# Shaping a minibinder against an addiction module antitoxin

The target, an addiction module antitoxin from Alphaproteobacteria (possibly one domain of it): MPPVEWSLVARADLIGIVDYVSDHSLPAAEALRDALRAKIDRLPERPRAYRKGRVAGTREMVVGRHYVVVYRETPQAIRIMRVLHTARRWP

The starting binder, 86 residues long: MDDLFERLRRRAKKDPRSQPRRFRLAFDEFRDLFSDDDARELSRILDGIISSAKSESAKGREGFRRYADAFLSKLASLLEKAEEER

Structure prediction before any mutation:
Amino acid sequence: MPPVEWSLVARADLIGIVDYVSDHSLPAAEALRDALRAKIDRLPERPRAYRKGRVAGTREMVVGRHYVVVYRETPQAIRIMRVLHTARRWP
Amino acid sequence: MDDLFERLRRRAKKDPRSQPRRFRLAFDEFRDLFSDDDARELSRILDGIISSAKSESAKGREGFRRYADAFLSKLASLLEKAEEER
């Protein structure tokens, strides 16, 4: 299976989500971080299972009710482009 | 990136005593991109964030904001350099 590579922007997106949730509970924020990473790590199992994204060449994986992972399949990797709250404007 | 930094700056203004762990999360997430010297400098600034967050005085809150801004400025510079080097 190809490796998962995170763009710097996607890593920053995740930190922003963890930061937001940690206002209410740091353990909940860490659990959310771990859950998002776990689902993203499984993307190579079925890289084309999720809908085509609003940006050409991307796909969008919805996680729970609130998050969308924007990713791209390349010959070398699954590249994570963004991790977004669903209410957030995109692109 | 800019959205993350703006959120962290805004949160630093609102509730400095709960924020030091958030700056540590950002440091740890990107640690692999830093030289040892840059990591030591960011770690010293982070120590300033932690120390100033313990103070409830107006002077302590002002120090926290200055350390937080210094941390974010340095981190942004390092991330920009990392993107250029690919």

The site lay mostly on a helical surface of the target. It combined the hydrophobic residues L8, A12, L14, I15, V18, L26 and A29 with positive R11, R33 and R37 and negative D19, D23 and E30. The starting binder met it mainly through its first two helices.

All structures and outcomes here were computed from predicted models of the interface, and none was measured. Each candidate was compared with the baseline, meaning the best design up to that point.

## Along the binder's second helix

The first candidate, R21F, outperformed the starting design in silico. The binder's R21 had touched target L26 and formed a salt bridge with E30. Phenylalanine gave up the bridge but lay against target V18, S22 and L26, while binder L25 also reached V18. A broad ring probably suited this largely nonpolar patch better than a flexible, charged side chain. F21 entered the baseline.

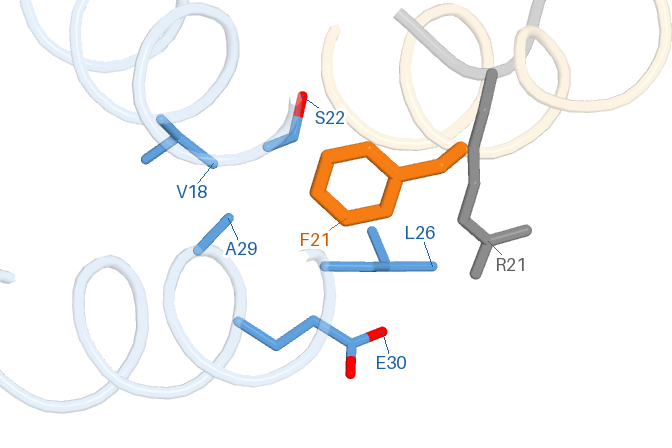
R21F beside target V18, S22, L26, A29 and E30, with the old side chain in gray, the new one in orange and target residues in blue. Each close-up shows one of several predicted models, with close polar atoms joined by dashes; the discussion ignores those that don't recur across predictions.

L33M left computed binding about the same. Leucine had rested against target R11, and methionine touched both R11 and L8. The extra reach brought no clear benefit, so L33 stayed.

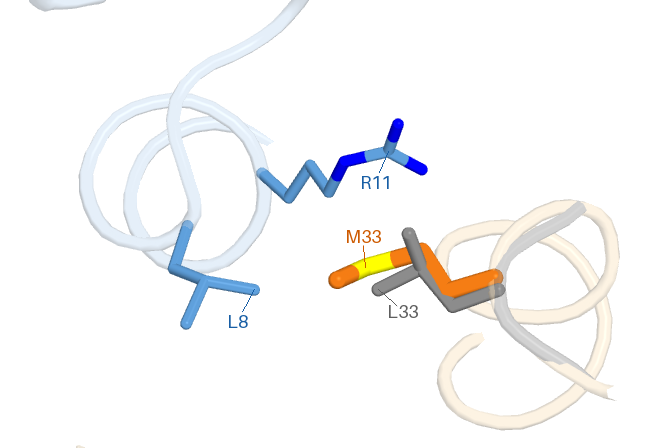
L33M with target L8 and R11.

The paired change D28I/E29D ranked lower. Binder D28 had formed a salt bridge with target R33, while E29 bridged to R33 and R37, touched L14 and I15, and hydrogen-bonded to the backbone of R11. The candidate could not be placed reliably on the target, so its contacts were unknown. Removing one acid and shortening the other may have weakened the pairing with the arginines, but neither change could be blamed alone. Both were dropped.

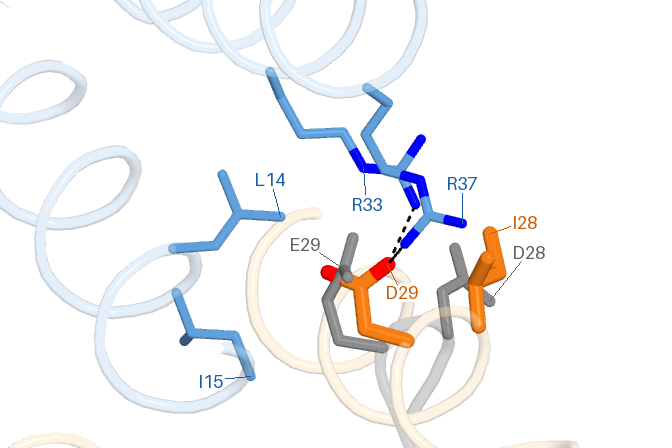
D28I/E29D with target L14, I15, R33 and R37.

With R22F, computed binding went up. The binder's arginine had made salt bridges with target D19 and D23 and a hydrogen bond with S22. Phenylalanine instead leaned against target I15 and D19, and binder R7 gained contact with G16. Covering nonpolar surface apparently made up for the lost polar bonds, and F22 was carried forward.

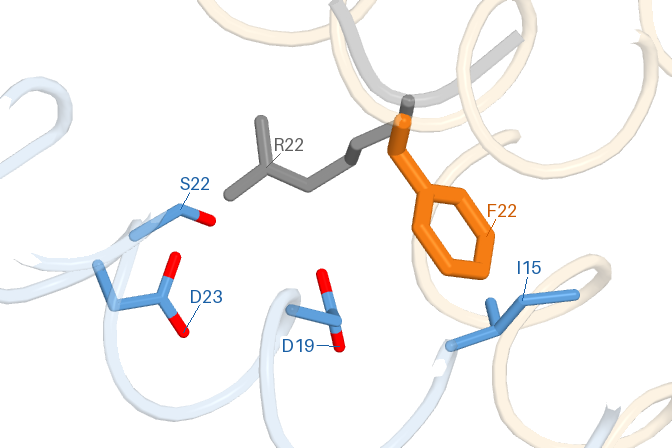
R22F with target I15, D19, S22 and D23.

## The binder's first helix

L4Q was computed to be unfavorable. The binder's leucine had sat against target I15, whereas glutamine touched A12 instead, and binder R7 and L33 lost contacts as well. A polar amide was probably a poorer partner for this hydrophobic stretch, and L4 was retained.

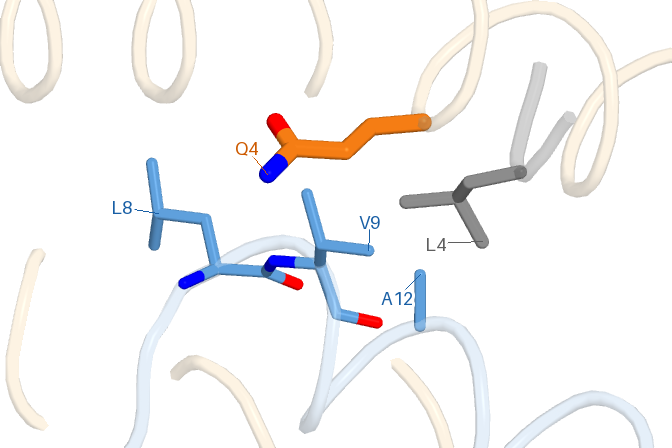
L4Q near target L8, V9 and A12, with the old binder laid onto the new pose.

The next candidate, L8F, ranked higher and became the baseline. Neither leucine nor phenylalanine at binder position 8 touched the target consistently in this comparison, so the contacts did not explain the gain. An effect on the binder's own packing was one possibility.

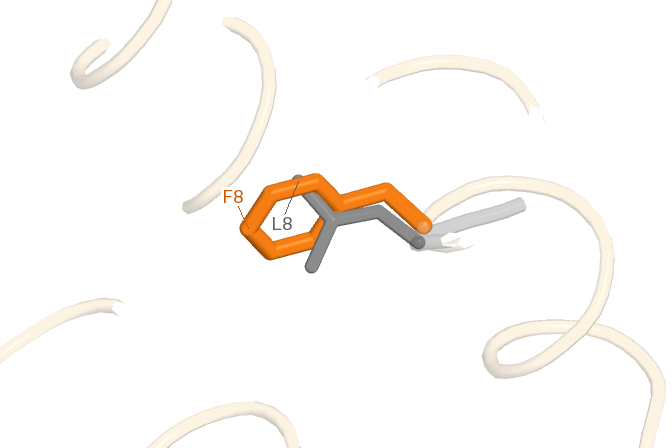
L8F, with no target residue close enough to be drawn.

## Around target R11 and I15

Computed binding went down sharply with F30R. The binder's phenylalanine had nestled among target L8, R11 and I15, and with arginine there was no dependable model of the complex. The change probably removed a hydrophobic anchor while bringing positive charge close to target R11. F30 remained.

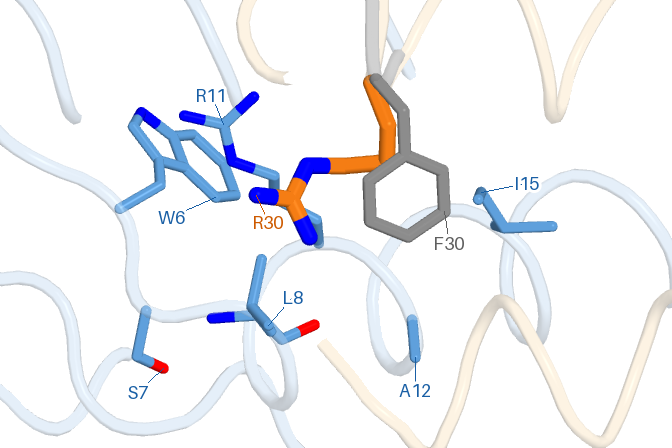
F30R laid onto the earlier design's pose, near target L8, R11, A12 and I15.

D32Q underperformed in silico and was set aside. The binder's aspartate had formed a salt bridge with target R11, while neutral glutamine found no lasting partner. Being polar was apparently not enough to replace the negative charge.

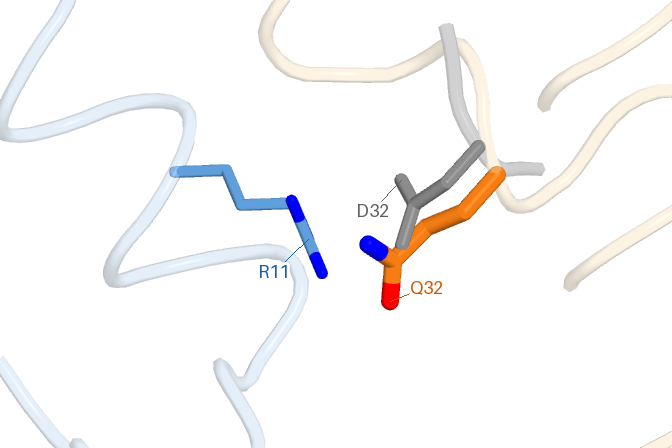
D32Q with target R11.

L25Y also ranked below the baseline. Tyrosine preserved the leucine's contacts with target I15 and V18 and extended to R33, but binder E29 lost its hydrogen bond to the backbone of target R11. The larger ring may have disturbed the neighboring fit, a reminder that added contact can have a cost elsewhere. L25 was kept.

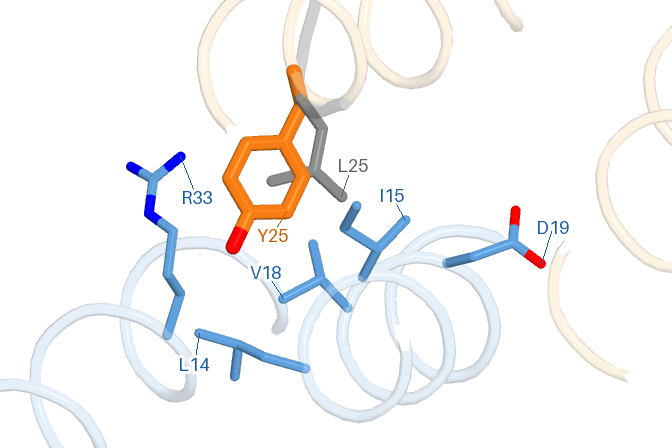
L25Y with target L14, I15, V18, D19 and R33.

F22I made no clear difference to the ranking. Isoleucine touched target I15 and D19 just as phenylalanine had, and binder R7 and R11 picked up contact with D19. This suggested that the nonpolar contact did not require an aromatic ring. The baseline kept F22.

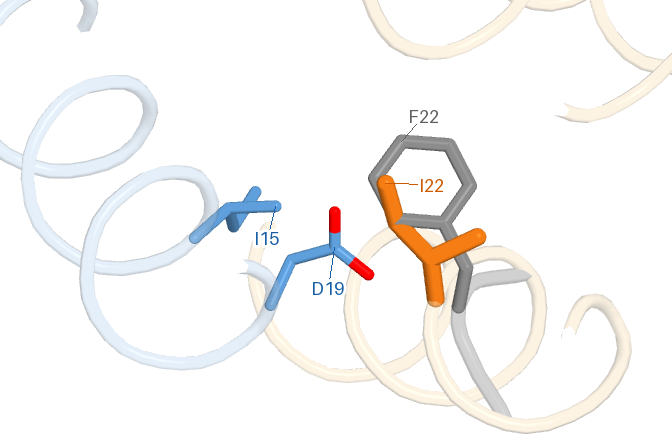
F22I with target I15 and D19.

## The two ends of the site

For M1L, computed binding went down. Both side chains at the binder's N-terminus touched target L8, so the contacts offered no clear explanation. The unbranched, more flexible methionine may have settled there more easily, and it stayed.

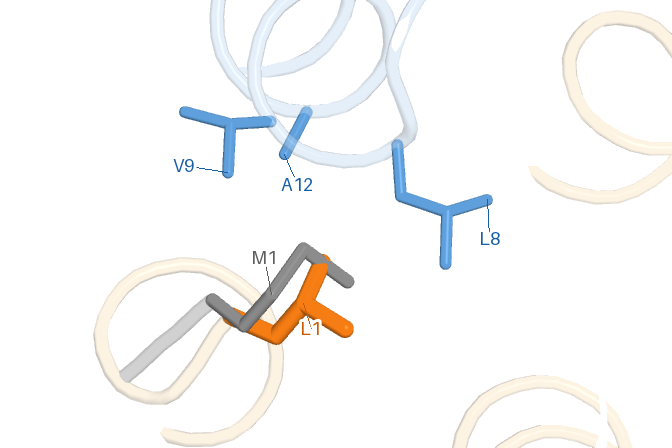
M1L with target L8, V9 and A12.

At the other end, F21H underperformed in silico and was discarded. Phenylalanine had by then spanned target V18, S22, L26 and E30. Histidine held on to L26 and made a hydrogen bond to S22, but lost V18 and E30. The new bond apparently could not repay the coverage lost with a smaller, more polar ring.

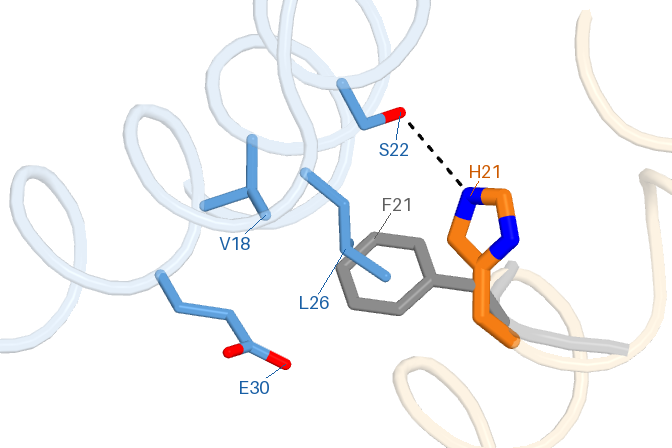
F21H with target V18, S22, L26 and E30.

## Beside target R11

D32M was computed to be unfavorable, leaving D32 in place. Methionine lay against target R11 where aspartate had formed a salt bridge. Binder E29 picked up a bridge to that arginine, while binder E83 lost touch with target L8. Together with the glutamine result, this pointed to a preference for negative charge at position 32.

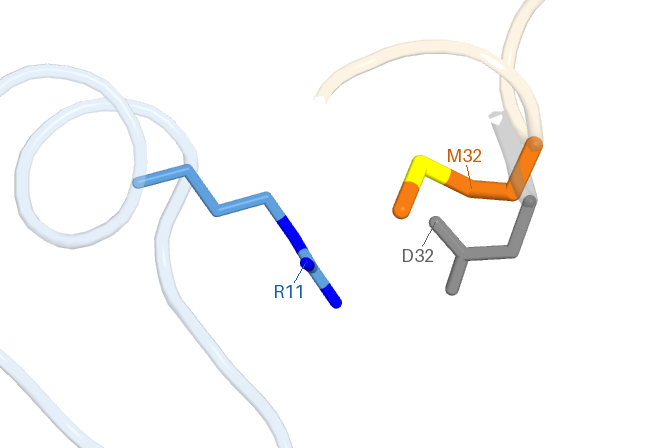
D32M with target R11.

Next door, L33K ranked lower too. Leucine had rested against target R11, whereas lysine touched target L8 and put its positive charge near the arginine. Repulsion was a plausible cause, since neutral methionine had been tolerated here. A new salt bridge from binder K14 to target D23 did not rescue the candidate, and L33 remained.

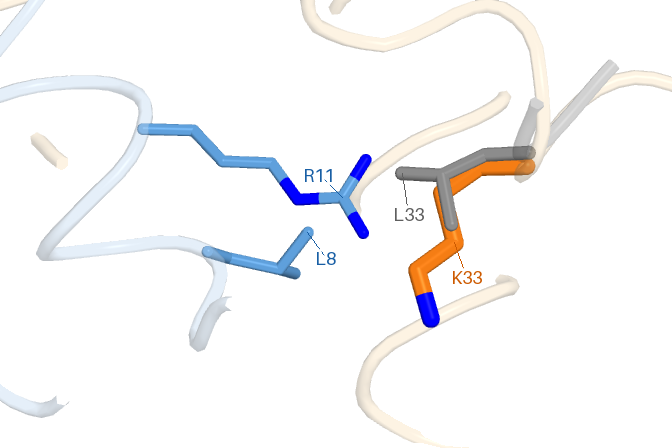
L33K with target L8 and R11.

## Target D19, D23 and I15, and the binder's loops

F22R/R86Q outperformed the baseline in silico, and both changes were adopted. Restoring arginine at position 22 traded contact with target I15 for salt bridges with D19 and D23. Binder F8 now reached I15, and binder R11 gave up its bridge to D19. At the C-terminus, Q86 only grazed target L8 and R79, where R86 had made no consistent contact.

Arginine had earlier ranked below phenylalanine at position 22, but that was before L8F. Perhaps F8 could now cover I15 in its place, or perhaps removing the positive charge at position 86 helped. Because the changes came together, neither could take the credit.

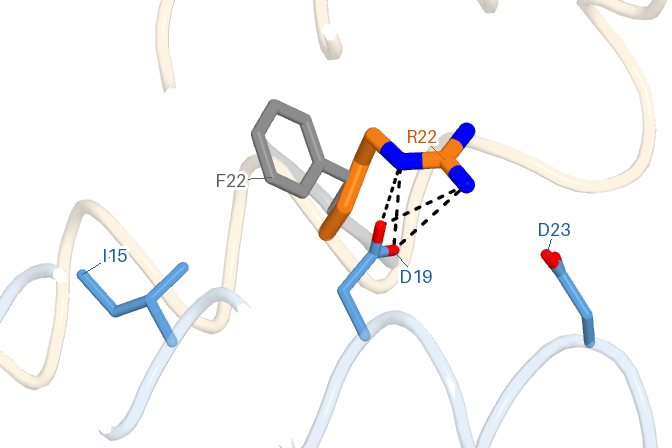
F22R with target I15, D19 and D23.

A26I was computed to be strongly unfavorable. The binder's alanine had only brushed target I15, while isoleucine pressed against it, and binder L25, D28 and E29 all gained contacts with target R33. Those additions did not explain the drop. A bulky, branched side chain may have crowded a space suited to a methyl group and shifted the helix. A26 was retained.

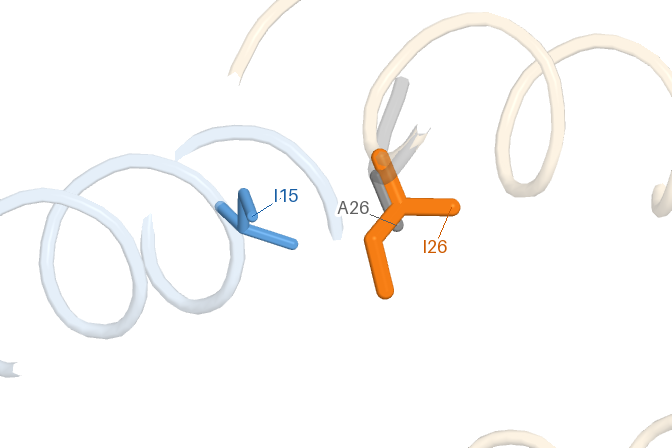
A26I with target I15.

With S18L, computed binding went up, and the change joined the baseline. Position 18 lay in a binder loop, and neither serine nor leucine kept a consistent contact with the target. Any benefit was presumably indirect, perhaps through the shape of the loop leading into the second helix.

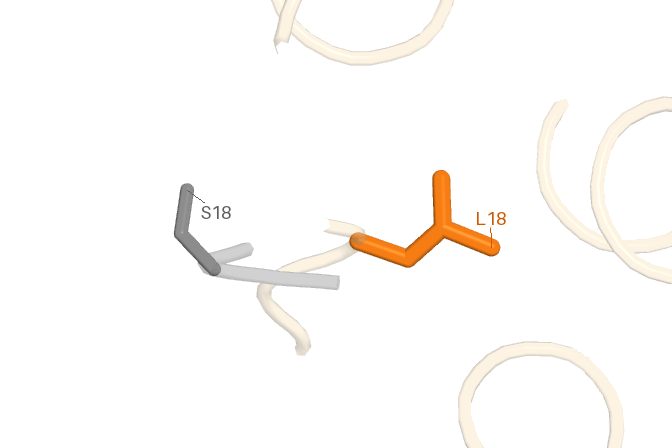
S18L, with the old binder laid onto the new pose and no target residue close enough to be drawn.

## Across the target's helical face

F21V ranked far lower and was not kept. Phenylalanine had stretched across target V18, S22, L26, A29 and E30, but valine reached only L26. Binder L25 also lost contact with target I15, and binder E29 with L14. Hydrophobic character alone seemed insufficient, and the histidine and valine results both suggested that this patch rewarded the breadth of a large nonpolar ring.

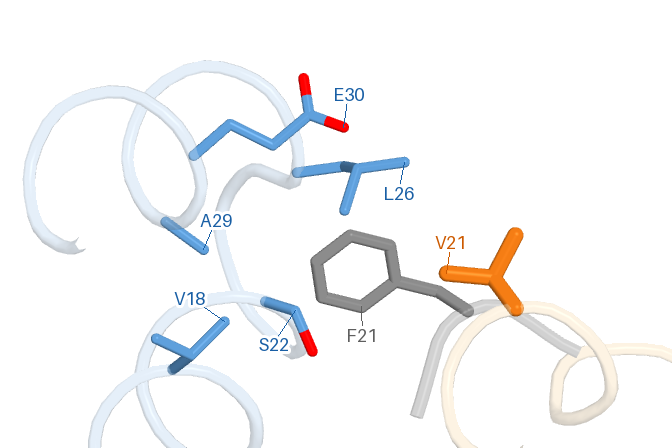
F21V with target V18, S22, L26, A29 and E30.

E29T underperformed in silico. Threonine preserved the hydrogen bond to the backbone of target R11 and the contact with I15, and it also rested against R11. However, it lost L14 and replaced the salt bridge to R37 with a hydrogen bond, while binder F8 lost contact with target D19. Glutamate's combination of length and charge probably mattered, which would also fit the earlier D28I/E29D result. E29 stayed.

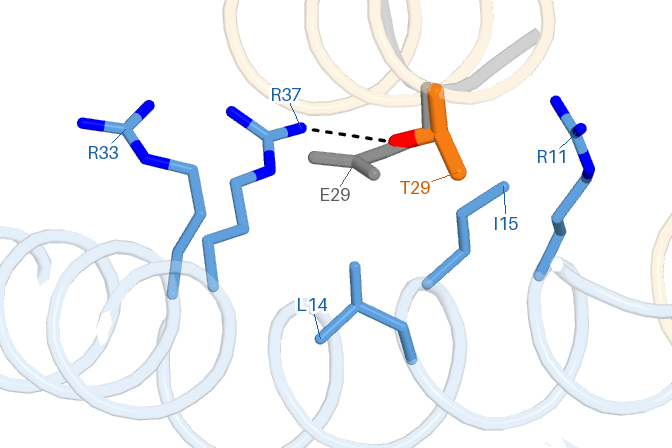
E29T with target R11, L14, I15, R33 and R37.

## The resulting design

The best design overall carried L8F/S18L/R21F/R86Q, with position 22 back at its original arginine. It ranked far higher than the starting binder, and its interface was predicted with confidence.

Its sequence: MDDLFERFRRRAKKDPRLQPFRFRLAFDEFRDLFSDDDARELSRILDGIISSAKSESAKGREGFRRYADAFLSKLASLLEKAEEEQ

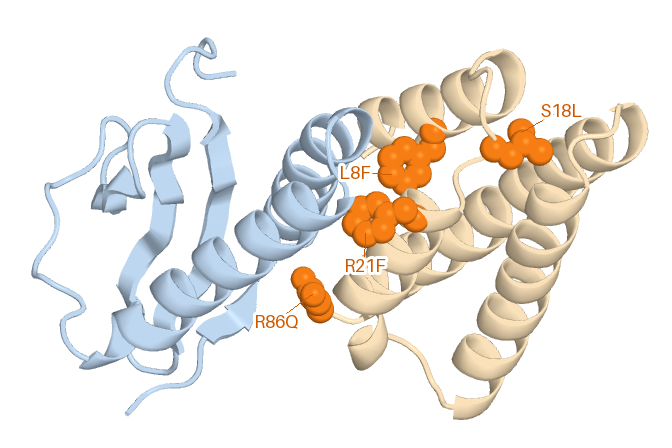
The whole final complex, with the target in pale blue, the binder in pale orange and the side chains that differ from the start as orange spheres.

## What this target wants from a binder

The predictions favored a hydrophobic strip along the binder's second helix. Position 21 did best with a broad nonpolar ring over target V18, S22, L26, A29 and E30, and F30 appeared to anchor the other end at target L8, R11 and I15. Between them, the models preferred leucine at position 25 and a small alanine at 26. Binder M1, L4 and F8 added nonpolar cover around target L8, A12 and I15.

Around that strip, the predictions favored complementary charges: a glutamate at position 29 long enough to pair with target R37 while touching L14 and I15, and an aspartate at 32 facing target R11. Position 33 accepted leucine or methionine. Position 22 appeared to depend on context, either covering target I15 with a hydrophobic side chain or pairing with D19 and D23 through arginine. L18 was favored for reasons the contacts left open, and Q86 only as part of a pair.

The models argued against positive charge at positions 30 and 33 near target R11, neutral replacements for the acids at 29 and 32, glutamine at 4, leucine at 1, a smaller side chain at 21, and extra bulk at 25 or 26.